Our target was an acylphosphatase from the Parcubacteria group.

Target sequence: MKKEFRATVRGRVQLVMYRDFAARTARRLGVSGTVRNLPDGSVEIVAQGAPSALAAYLERLRRGPLLSKVEHVDAQWQEPTEALRDFEIVYA

Starting binder sequence: GKKRRFEIEITDIETGKKWSKRVEVVGSSILIVDKKKVAPNLEVGKKYRLNLYEIDKKGNKKEVDFDVFEDEPGIPIIYIPLPKPKLQ

All the structures and effects that follow were predicted rather than measured, and real binding may differ.

## Variant 1

The strand edits F66V, V68I and L82F in the binder greatly weakened predicted binding. Phe66 had rested against the target's Asn37, Leu38, Pro39 and Ala92, while the backbones of binder Val68 and Leu82 had hydrogen-bonded to target Gln14 and Tyr91, respectively. The variant could not be placed reliably. Losing the broad aromatic ring may have hurt, but we could not separate the edits.

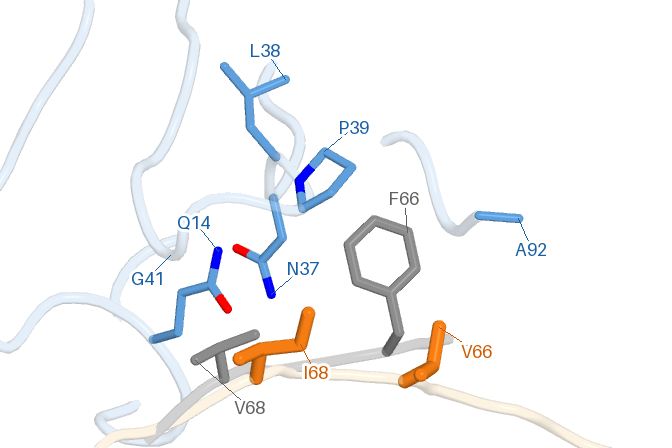
F66V and V68I near target Gln14, Asn37, Leu38 and Pro39, with old side chains gray, new ones orange and target residues blue. Here and below, any dashes link polar atoms that lie close in one sampled model; the text counts only contacts that most of the models share.

## Variant 2

With D65W, F69S and L82T in place, the target was predicted to be engaged far worse than by the running best, still the starting design. On the binder's strands, Asp65 had formed a salt bridge with target Arg19, and Phe69 had leaned on target Leu15. No dependable complex emerged, plausibly because both a charge pair and hydrophobic surface were removed.

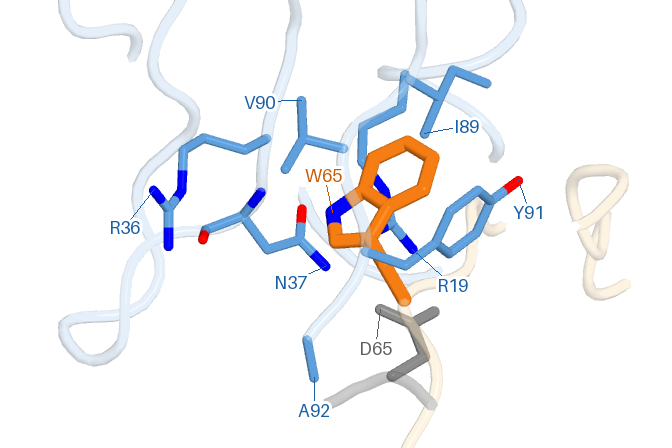
D65W laid onto the earlier pose, near target Arg19, Asn37 and Tyr91.

## Variant 3

Grafting I32K, E63L and I78Y onto the running best greatly improved its modelled grip, and all three strand edits were carried forward. Binder position 32 had no steady target contact before or after. Leu63 met target Ala92 as glutamate had, perhaps suiting that small nonpolar side chain better, and Tyr78 stayed against target Leu15. Next door, binder Tyr79 gained a backbone-to-backbone hydrogen bond with that leucine. The credit belonged to the set.

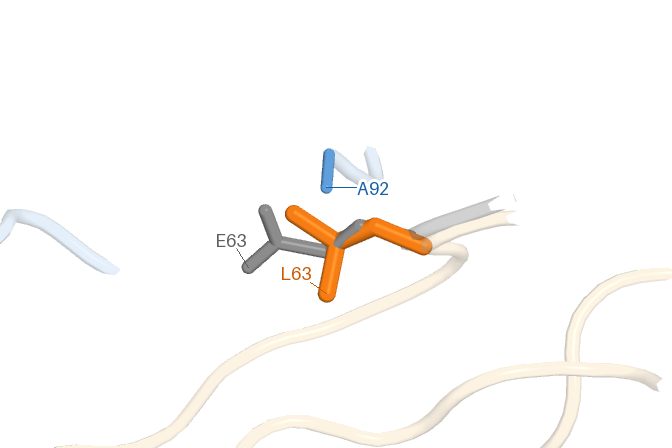
E63L beside target Ala92.

## Variant 4

Next to the running best, the L50I, L63M and P83Y variant was expected to bind far worse. Ile50 still met target Leu15, but Met63 only grazed target Ala92. In the binder's loop, Tyr83 lay against target Ile89 and Tyr91 and hydrogen-bonded to Asp20. Yet the binder's backbone lost its hydrogen bonds to target Ala92 and Tyr91, which may have outweighed those gains.

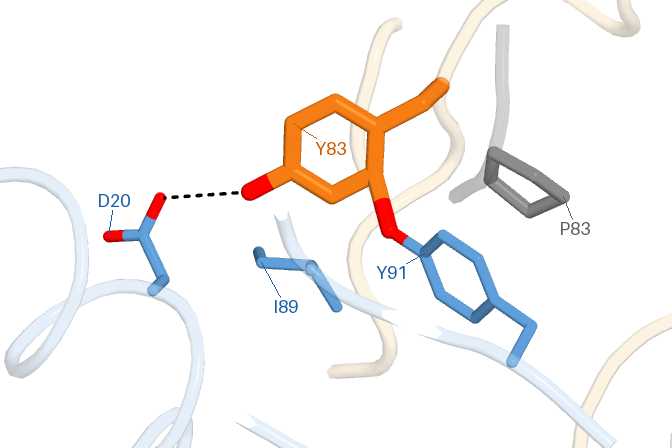
P83Y with target Asp20, Ile89 and Tyr91.

## Variant 5

The computed outcome of Y79L, P81V and P83L was an improvement, making this the running best. On the binder's sixth strand, Tyr79 had touched target Met17 and Leu67, and Pro81 had touched Met17. Now Leu79 rested on target Leu15, Val81 just brushed it, and Leu83 in the loop scarcely reached target Tyr91.

But notice the neighbours: binder Ile80 and Leu82 picked up target Met17, and Lys84 picked up target Tyr91, although some packing on target Gln14 and Leu15 was lost. Proline restricts the backbone, so the edits may have let this stretch settle differently.

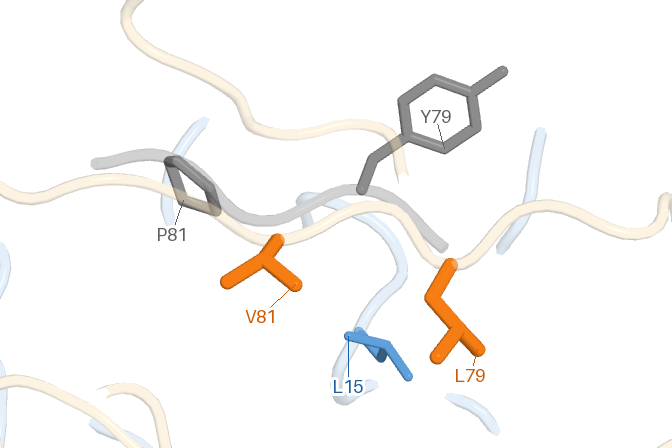
Y79L and P81V near target Leu15, with the old binder laid onto the new pose.

## Variant 6

The strand edits F66T, I80F and L82F sharply weakened predicted binding. Thr66 only skimmed target Asn37 and Ala92. Binder Leu82 had nestled among target Met17, Arg19, Asp20, Ile89 and Tyr91, whereas Phe82 found no lasting contact, and Phe80 left Met17 to occupy part of that site. The binder shifted, and its Asp67 lost a hydrogen bond to the backbone of target Leu15.

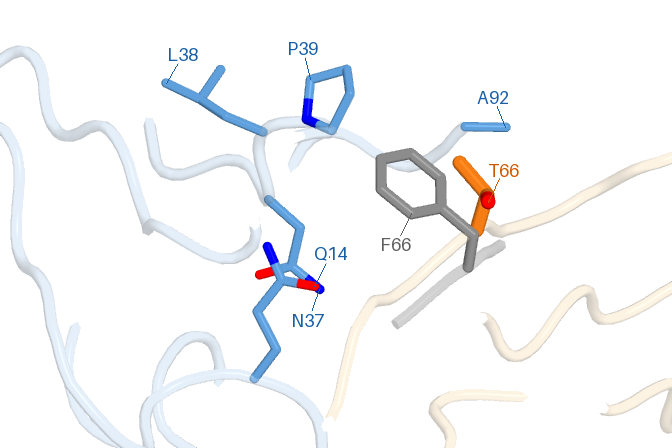
F66T near target Asn37, Leu38, Pro39 and Ala92.

## Variant 7

With L83P in place, modelled engagement was worse than for the running best. The restored loop proline actually packed against target Tyr91 more than leucine had. However, binder Ile30 and Ile80 lost target Met17, and Leu79 lost target Leu15 as Tyr78 regained it. Leucine's value here probably lay in how it let other residues sit.

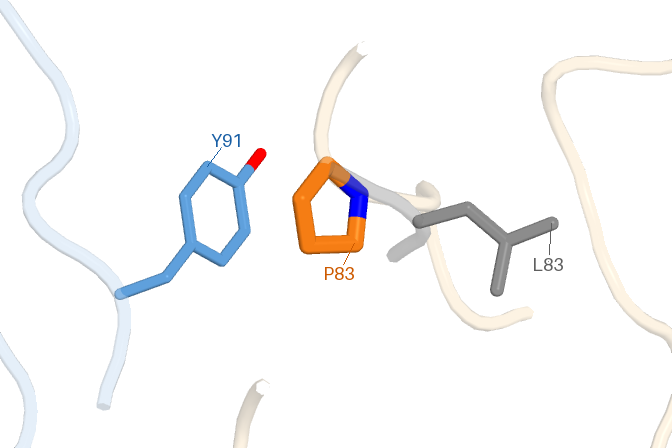
L83P beside target Tyr91, with the old binder laid onto the new pose.

## Variant 8

Putting L79Y into the running best greatly loosened its predicted grip. This strand position traded target Leu15 for target Met17 and Leu67, while binder Ile30 came away from Met17. The larger ring may have competed for that methionine in this background, though the contacts did not explain so large a loss.

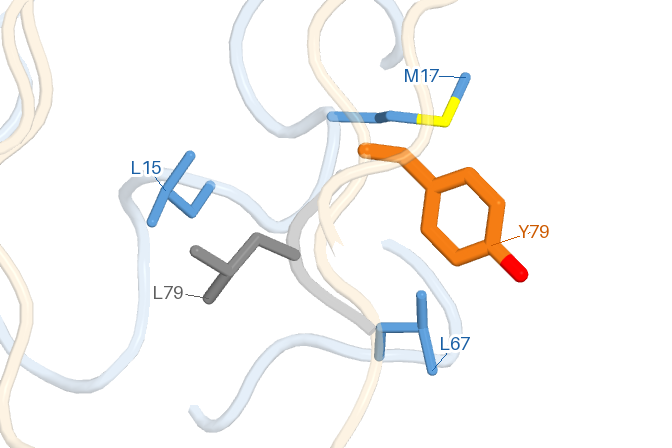
L79Y with target Leu15, Met17 and Leu67, the old binder laid onto the new pose.

## Variant 9

Compared with the running best, the D67E, I80M and L82E variant was predicted to bind far worse. Consider what Asp67 had done from the binder's fifth strand: it had packed against target Leu15, hydrogen-bonded to that residue's backbone and to target Asn37, and paired with target Arg19. Glutamate may have been too long for that arrangement, while Glu82 put a charge where leucine had packed. With no trustworthy pose, these ideas and the role of Met80 remained uncertain.

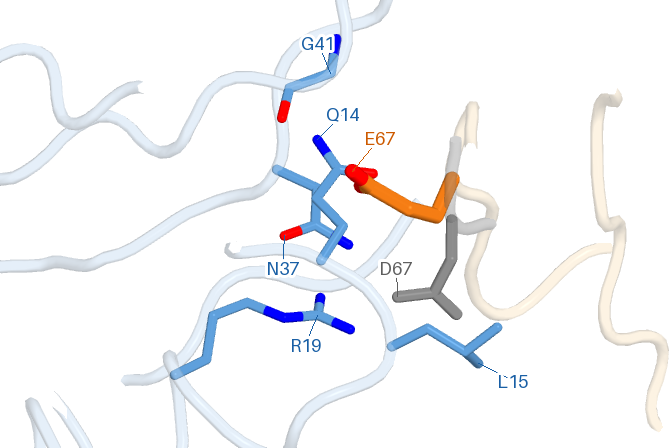
D67E laid onto the earlier pose, near target Leu15, Arg19 and Asn37.

## Variant 10

The outcome of F69M, E72R and L82W was a large loss in computed engagement. Met69 kept the contact with target Leu15, but loop residue Arg72 replaced a salt bridge to target Arg12 with a like charge close by. Trp82 retained only target Met17 from leucine's broad site, and the binder lost packing on Leu15 and Met17 elsewhere. Both repulsion and excess bulk could have contributed.

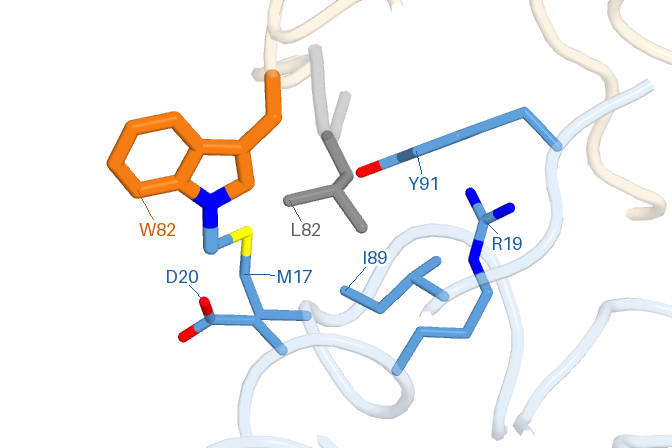
L82W with target Met17, Arg19, Asp20, Ile89 and Tyr91.

## Variant 11

The strand edits D67I and V68L, with the loop edit L83V, greatly weakened expected binding. Ile67 lay against target Gln14 and Leu15 but could offer none of aspartate's polar bonds. Leu68 kept its backbone bond to target Gln14 and added target Pro39, while Val83 had no consistent partner. Binder Leu50, Leu82 and Lys84 also lost packing, so the added hydrophobic contact apparently fell short.

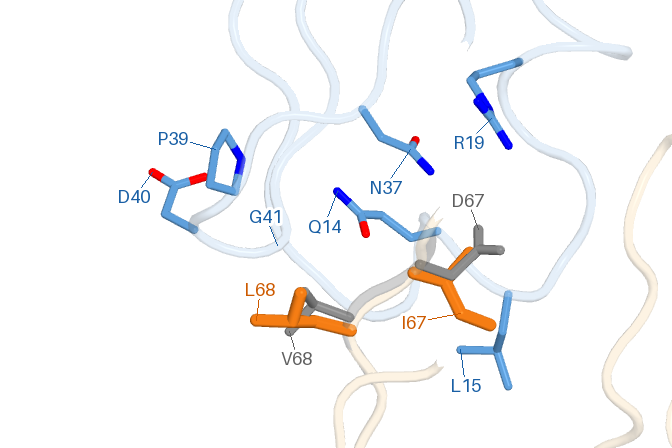
D67I and V68L near target Gln14, Leu15, Arg19, Asn37 and Pro39.

## Variant 12

With V81P in place, the target was engaged far worse in the prediction. Valine had hardly touched target Leu15, and proline reached target Met17. But binder Ile80 and Leu82 both lost that methionine, and Leu79 lost target Leu15. Proline lacks a backbone NH and often distorts strands, so in this background it may have misaligned its neighbours.

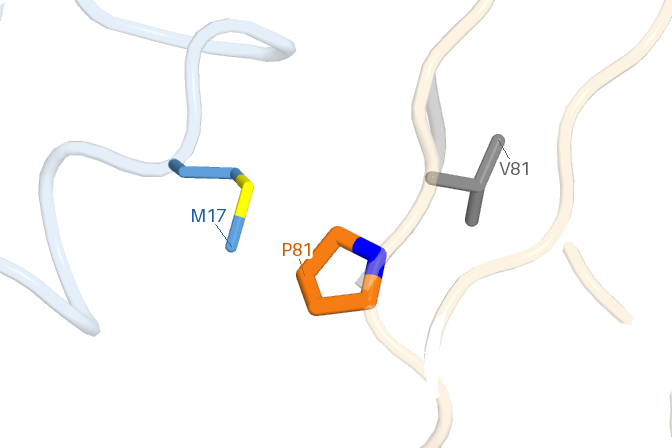
V81P beside target Met17, with the old binder laid onto the new pose.

## Variant 13

Grafting F66S, L79I and K84T onto the running best severely loosened its modelled hold. Small, polar serine replaced the ring that had covered target Asn37 through Pro39. The other edits put beta-branched side chains where the binder had met target Leu15 and Tyr91. No reliable placement resulted, so the missing ring was only a suspect.

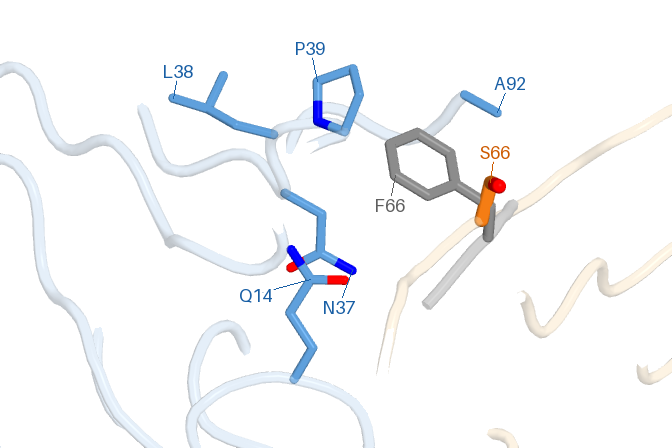
F66S laid onto the earlier pose, near target Asn37, Leu38, Pro39 and Ala92.

## Variant 14

Next to the running best, the F66I, D67N and L79Y variant was computed to bind far worse. Ile66 kept its backbone bond to target Asn37 but lost Leu38 and Pro39. Neutral Asn67 also bonded to Asn37, while giving up the salt bridge to target Arg19. Tyr79 regained its backbone bond to target Leu15, yet the pose moved, and binder Ile80 and Leu82 left target Met17. Remember that L79Y alone had been costly, so the other edits' share was unclear.

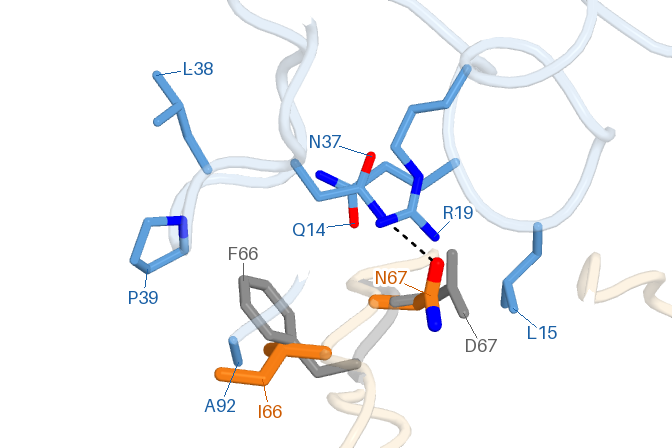
F66I and D67N near target Leu15, Arg19, Asn37, Leu38 and Pro39.

## Variant 15

The outcome of E72Y was an improvement in predicted engagement, and the edit was carried forward. This binder loop position exchanged its salt bridge with target Arg12 for packing against the same residue, while binder Leu79 eased off target Leu15. An aromatic ring can lie along arginine's flat, charged end, which may have been worth more than a charge pair competing with water.

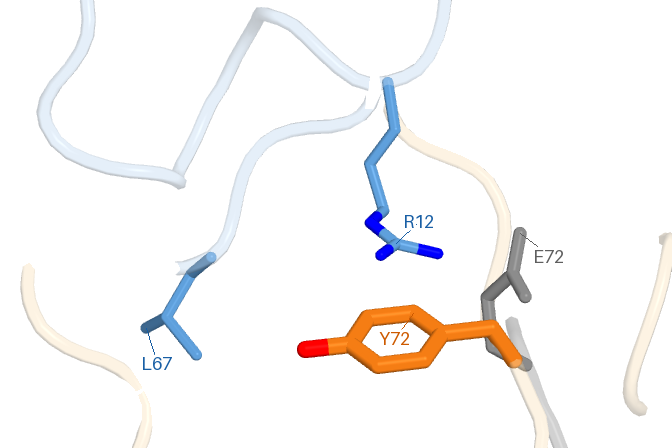
E72Y with target Arg12 and Leu67.

## Variant 16

The strand edits D67S, L79Y and V81P left predicted binding about as it was, and were not kept. Ser67 held on to target Leu15 and Asn37, without the Leu15 backbone bond or the Arg19 salt bridge. Tyr79 bonded to the backbone of target Leu15, Pro81 met target Ile89, and binder Val68, Ile75 and Tyr78 gained packing as Ile80 and Leu82 lost some.

L79Y and V81P had each been very costly alone, before Tyr72 was present. The new contacts may have compensated, suggesting that these preferences depended on the surrounding sequence.

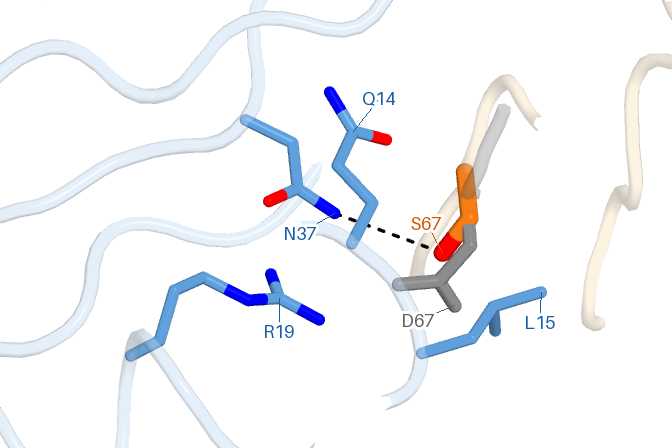
D67S with target Gln14, Leu15, Arg19 and Asn37.

## Variant 17

With F66T, D67L and V68N in place, modelled engagement fell far below the running best. Along the binder's fifth strand, the ring over target Pro39, the charge facing target Arg19 and the nonpolar side chain by target Gly41 all disappeared. No credible pose was found, plausibly because the strand's pattern of polar and nonpolar residues had been inverted.

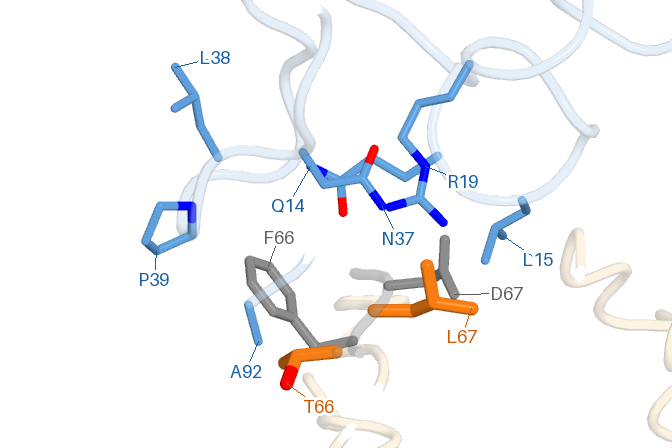
F66T and D67L near target Leu15, Arg19, Asn37 and Pro39.

## The overall best

Variant 15 came out on top, with a confidently modelled interface and far better predicted binding than the start. It carried I32K, E63L, E72Y, I78Y, Y79L, P81V and P83L.

Final binder sequence: GKKRRFEIEITDIETGKKWSKRVEVVGSSILKVDKKKVAPNLEVGKKYRLNLYEIDKKGNKKLVDFDVFEDYPGIPIYLIVLLKPKLQ

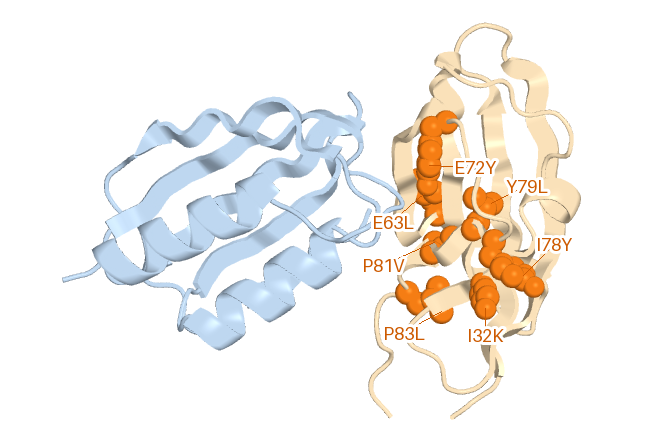
The whole final complex, with the target pale blue, the binder pale orange and side chains that differ from the start as orange spheres.

So what did this target want? The predictions favored a binder strand whose backbone, at 64, 66 and 68, hydrogen-bonded to target Ala92, Asn37 and Gln14. That strand carried an acid at 65 for target Arg19, phenylalanine at 66 over target Leu38 and Pro39, and a short polar residue at 67, where aspartate made the fullest bonds and serine was tolerated in one combination. Around it, hydrophobic binder residues at 50 and 69 covered target Leu15, and those at 30, 80 and 82 covered target Met17, with Leu82 also reaching target Ile89 and Tyr91. These preferences rested on contacts and grouped edits.

Single edits gave firmer support to tyrosine at binder position 72, against target Arg12, and to binder Leu79, Val81 and Leu83. The predictions generally favored avoiding proline at 81 or 83 and tyrosine at 79, although context mattered. More tentatively, they argued against a smaller side chain at 66, a hydrophobic one at 67, a positive charge at 72, and an aromatic or polar residue at 82.